The binder covers a largely helical surface of ChiQ, an uncharacterized lipoprotein from Escherichia coli. Leucine, valine, alanine and cysteine side chains give this surface a nonpolar middle, with glutamates, a lysine and an arginine around it. The starting design, a 92-residue minibinder, meets it mainly through its third and fourth helices.

Target sequence: CAQSTAPQEDSRLKEAYSACINTAQGSPEKIEACQSVLNVLKKEKQHQQFADQESVRVLDYQQCLRATQTGNDQAVKADCDKVWQEIRSNNK

Starting binder: SNSGISPRFRRLMLDIVDDLERMVRNGASPRRLRRRARRYARRLRRRYGRRDPLVVRIMRQMMRNLARRYRAGRLNMARAQLYAMRSFVDAL

A model of the two together, with the target as the first chain:
């Protein structure tokens, strides 16, 4: 069944976060800076589920990027790409 | 309702980001940057805190993070925070 849209004026705040994260393109510093938006969104009921789930994905990605800093493992890079694709799919 | 923030609010936030970016680029002291950011935070809360409370709260958090990163000597992290602030405002 088609359902009515949730009443959300603040979808623009999620969209603004998504724009931030999508243009960061794997820069750990920029990704971390975008989390400032997530921290505020976690405190808002209508965005809490997205923000909590996204925080886990971003943490996983950052940990994966740190693992590639050894410079030795292309399989690790492929795993990081999969996590990034998950982030992008949830940020449009 | 009107989606989005007023053009005047957007311009003010972008002017703030421009000014803080110039201060970082020109090597302003961390104390001077923090003082300027606190003054901007009060101005944003006074002028837009009722109309756009979540946007104001996010901008205040980002300016606090900028000042913290800059005081710590983390110039690349401070620049990433300025990037995140601009990306956020541009997407509103």
């Amino acid at each position: 069944c088609a359902q009515s849209t949730a009443p959300q004026e603040d979808s623009r705040l999620k969209e603004a976060y998504s724009a931030c994260i999508n243009t960061a393109q794997g820069s750990p510093e920029k990704i971390e800076a975008c989390q400032s938006v997530l921290n505020v969104l976690k405190k808002e009921k209508q965005h809490q589920q997205f923000a909590d789930q996204e925080s886990v994905r971003v943490l996983d990605y950052q940990q994966c990027l740190r693992a590639t800093q050894t410079g030795n493992d292309q399989a690790v890079k492929a795993d990081c790409d999969k996590v990034w694709q998950e982030i992008r799919s949830n940020n449009k | 309702s009107n989606s989005g923030i007023s053009p005047r609010f957007r311009r003010l936030m972008l002017d703030i980001v421009d000014d803080l970016e110039r201060m970082v680029r020109n090597g302003a002291s961390p104390r001077r940057l923090r003082r300027r950011a606190r003054r901007y935070a009060r101005r944003l809360r006074r002028r837009y805190g009722r109309r756009d409370p979540l946007v104001v709260r996010i901008m205040r958090q980002m300016m606090r993070n900028l000042a913290r990163r800059y005081r710590a000597g983390r110039l690349n992290m401070a620049r990433a925070q300025l990037y995140a602030m601009r990306s956020f405002v541009d997407a509103l």

All the complexes here are computer models, and the binding outcomes are predictions drawn from them, not measurements. Each design makes one mutation in the baseline, meaning the best binder so far.

## Design 1: A80F

If the binder takes on A80F, its complex with ChiQ is predicted to form far less readily. Ala80, on binder helix 4, sits against the target's Glu29 and Lys30. With phenylalanine there, no reliable bound arrangement emerges, which suggests that a space suited to a methyl group cannot take a ring.

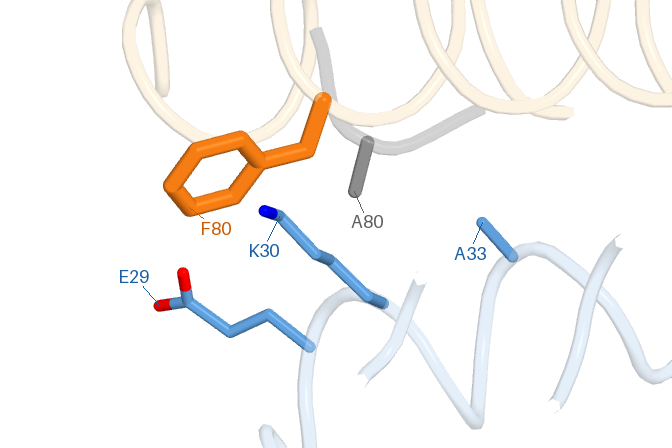
A80F beside target Glu29, Lys30 and Ala33, with the old side chain gray, the new one orange and target residues blue. These views use one predicted model apiece and draw its polar contacts as dashes; only those that persist from model to model count as bonds in the text.

## Design 2: M62Y

When M62Y is introduced into the baseline, predicted binding declines. On helix 3, methionine touches target Ser36, and tyrosine reaches Val37 as well. However, binder Arg57 loses its salt bridge to target Glu44, and binder Ser87 and Phe88 lose contact with target Cys20 and Val37, respectively. The rigid ring may gain its contact by displacing the surrounding interface.

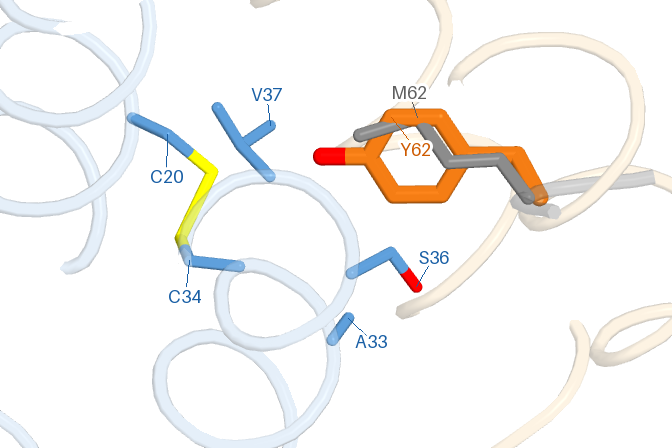
M62Y with target Ser36, Val37 and their neighbors.

## Design 3: V55H

Next is V55H: modeled binding deteriorates against the baseline. This helix 3 valine only grazes target Leu13, whereas histidine hydrogen-bonds to target Glu9. Elsewhere, the binder picks up contacts near ChiQ's N-terminus, while its Tyr83 loses its hydrogen bonds to target Thr23. The contacts don't settle why this trade is unfavorable.

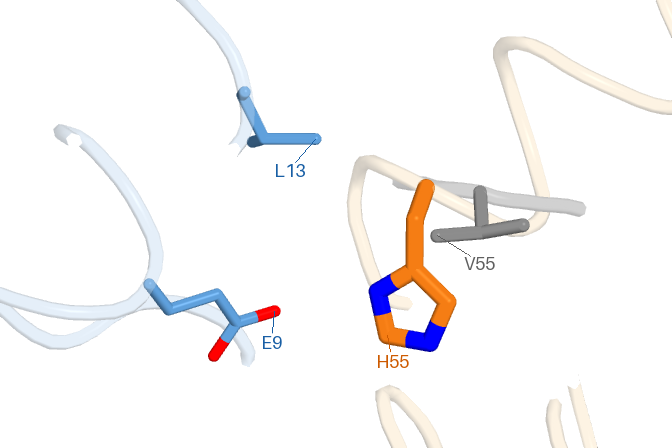
V55H with target Glu9 and Leu13.

## Design 4: S87V

With S87V in place, predicted binding rises. Serine on helix 4 rests against target Cys20, and valine covers both Cys20 and Ala19. A nonpolar side chain probably suits this patch better than a hydroxyl does. The gain comes even though binder Tyr83 again loses its hydrogen bonds to target Thr23. S87V joins the baseline.

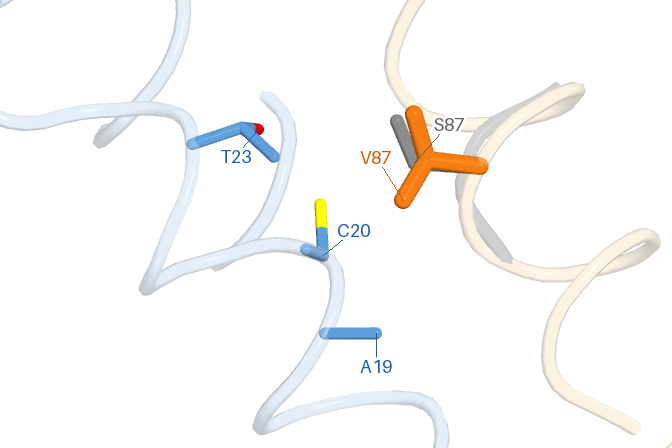
S87V with target Ala19, Cys20 and Thr23.

## Design 5: M62T

If the binder undergoes M62T, the modeled complex probably forms less readily, so methionine stays. Both side chains touch target Ser36. New hydrogen bonds appear to target Gln8 and Glu9, but binder Arg57 loses its salt bridge to target Glu44, just as it does with M62Y. Methionine may help seat helix 3 where that bridge can form.

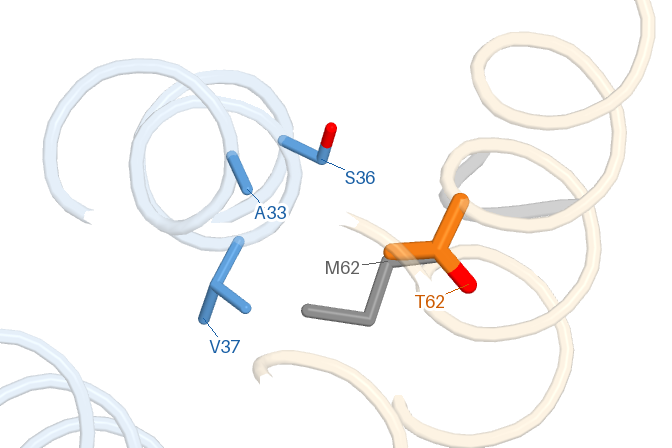
M62T with target Ala33, Ser36 and Val37.

## Design 6: G4E

When G4E is introduced, computed binding holds steady. Glycine in the binder's N-terminal loop hardly meets target Arg12, while glutamate makes a salt bridge with it. Water competes for exposed charges, and pinning down a loop has a cost, which may cancel the benefit. The baseline keeps glycine.

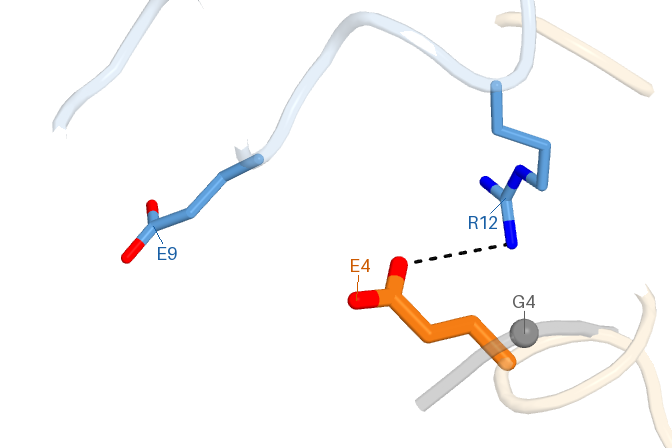
G4E with target Glu9 and Arg12.

## Design 7: A80F

A80F returns, now alongside Val87: predicted binding deteriorates sharply. Alanine's fit against target Glu29 and Lys30 again gives way to a complex that cannot be modeled with confidence. Better packing farther along helix 4 apparently makes no room for the ring.

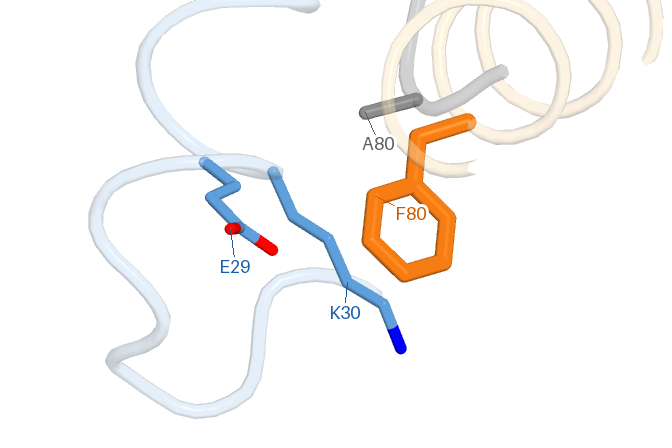
A80F with target Glu29 and Lys30.

## Design 8: I5V

With I5V in place, expected binding stays level. Isoleucine in the N-terminal loop only brushes target Arg12, and valine has no lasting contact with ChiQ. There seems to be little to lose here, and the mutation is not carried forward.

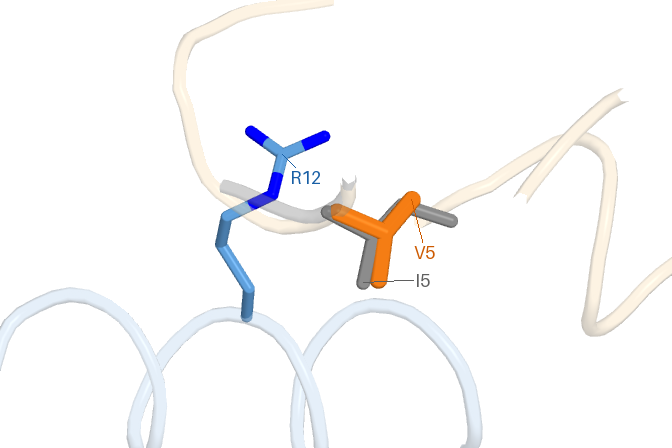
I5V with target Arg12.

## Design 9: Q61E

If the binder acquires Q61E, the complex is predicted to form more readily. Glutamine on helix 3 skims target Ser36 and Val40, while the similarly sized glutamate settles against both. Closer packing may explain the gain, though no new salt bridge appears and the role of the charge is unclear. Q61E joins S87V in the baseline.

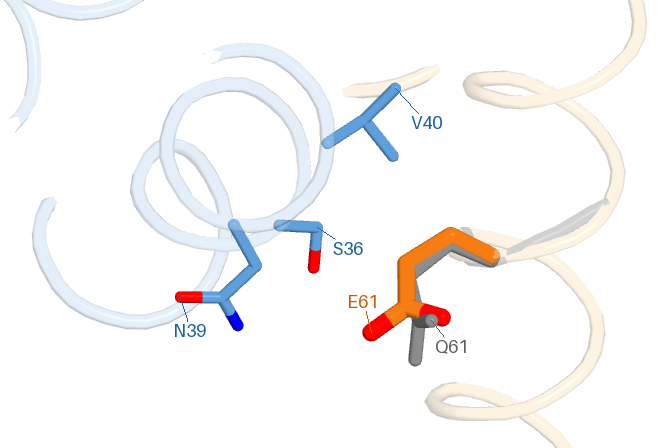
Q61E with target Ser36, Asn39 and Val40.

## Design 10: L92E

When L92E is introduced, modeled binding declines steeply. The binder's last residue gives up a nonpolar contact with target Ala16 and instead makes a backbone hydrogen bond to target Arg12. A likely problem is the charge placed beside a nonpolar patch, where a carboxylate gets little in return for shedding water.

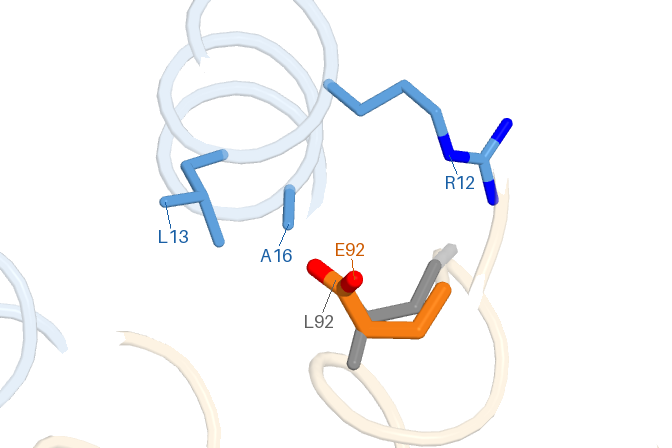
L92E with target Arg12, Leu13 and Ala16.

## Design 11: Y83W

Now Y83W: predicted binding improves slightly over the baseline. Tyrosine on helix 4 lies against target Thr23 and Lys30. Tryptophan keeps both and extends to Cys20, Ala24 and Cys34, so its broader ring plausibly fills this site better. Binder Phe88 also gains contact with target Leu13, while binder Leu92 leaves target Ala16. Y83W is carried forward.

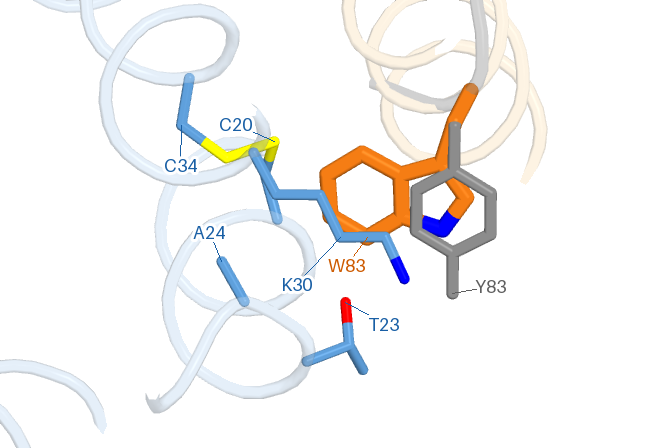
Y83W with target Cys20, Thr23, Ala24, Lys30 and Cys34.

## Design 12: M77W

With M77W in place, computed binding stays level. Methionine on helix 4 touches target Glu29, Glu32 and Ala33, and tryptophan keeps the glutamates but exchanges Ala33 for Pro28. The extra bulk seems to shift the contact without improving it, and the baseline is unchanged.

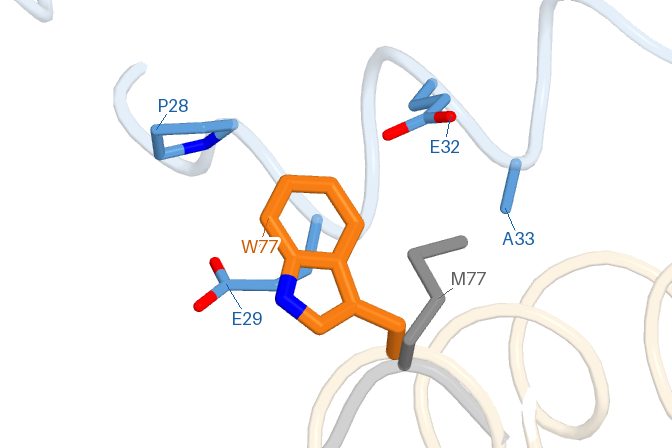
M77W with target Pro28, Glu29, Glu32 and Ala33.

## Design 13: V87T

If the binder undergoes V87T, the complex is expected to form about as readily. Threonine keeps valine's contact with target Cys20 but lets go of Ala19. Both side chains are branched, so valine's earlier advantage over serine may owe as much to shape as to nonpolar character. Valine stays.

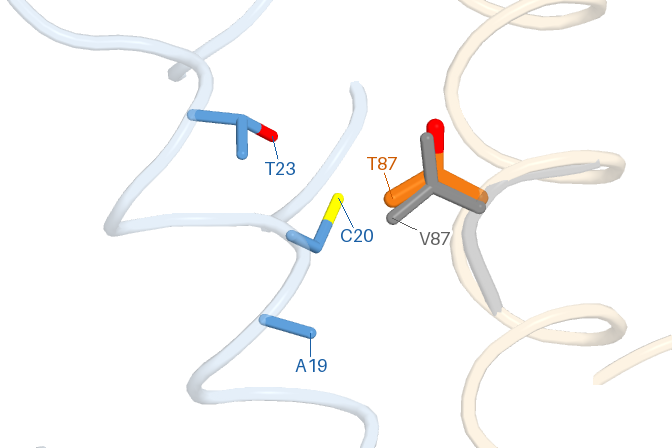
V87T with target Ala19, Cys20 and Thr23.

## Design 14: I58A

When I58A is made in the baseline, predicted binding declines. Isoleucine on helix 3 nestles against target Val37 and Val40, whereas alanine scarcely reaches Leu13 and Val40. Binder Glu61 also loses its hold on target Val40. The shorter side chain probably leaves a hydrophobic gap that new hydrogen bonds to target Glu9 and Arg12 cannot offset.

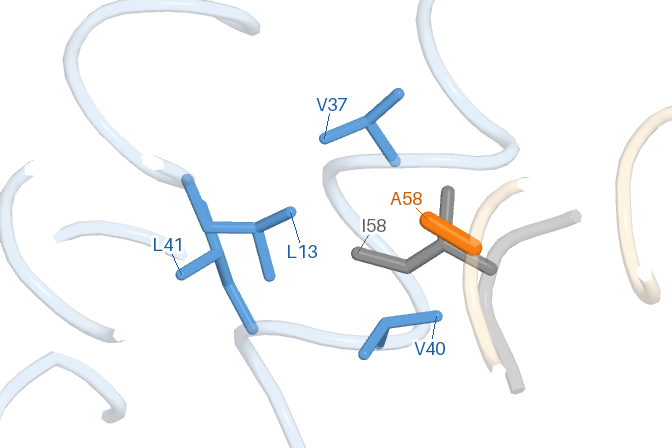
I58A with target Leu13, Val37, Val40 and Leu41.

## Design 15: E61T

Next is E61T: modeled binding holds steady, and the baseline keeps glutamate. Threonine only skims target Ser36 and Val40, much as glutamine does, so packing alone seems not to explain the gain from Q61E. A close approach between two negative charges, binder Asp52 and target Glu9, also disappears, which might compensate for the looser fit.

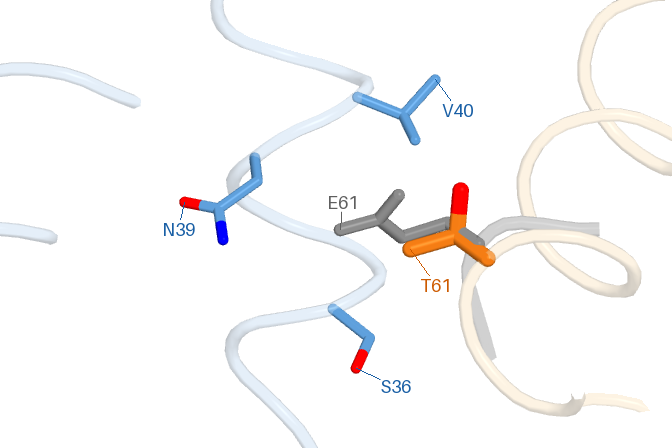
E61T with target Ser36, Asn39 and Val40.

The best design overall is Design 11, which combines S87V, Q61E and Y83W and is predicted to bind far better than the starting binder.

Final binder: SNSGISPRFRRLMLDIVDDLERMVRNGASPRRLRRRARRYARRLRRRYGRRDPLVVRIMREMMRNLARRYRAGRLNMARAQLWAMRVFVDAL

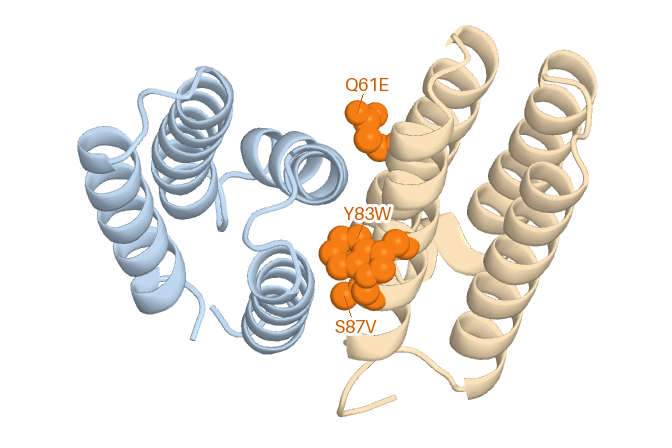
The final complex, with ChiQ pale blue, the binder pale orange and the side chains that differ from the start as orange spheres.

## What ChiQ wants from a binder

The predictions favor close packing from two helices. On binder helix 4, that means a broad aromatic at position 83 and a small branched side chain, valine or threonine, at 87, both near target Cys20. Alanine suits position 80, while 77 accepts methionine or tryptophan. Binder Phe88, which is never varied, covers target Leu13, Ala16 and Val37.

On helix 3, the models prefer a sizable hydrophobic side chain at 58 against target Val37 and Val40, glutamate or threonine at 61, and probably a flexible methionine at 62. Salt bridges from binder Arg57 and Arg69 to target Glu44 and Glu32 flank these contacts, and binder Asn65 and Gln81 hydrogen-bond to target Ser36, though none of these is tested directly.

The predictions argue most strongly against a bulky ring at binder position 80 and a negative side chain at 92, and also against shrinking Ile58 or placing tyrosine at 62 or histidine at 55. Added polar contacts with target Glu9 and Arg12 bring no predicted gain in these designs.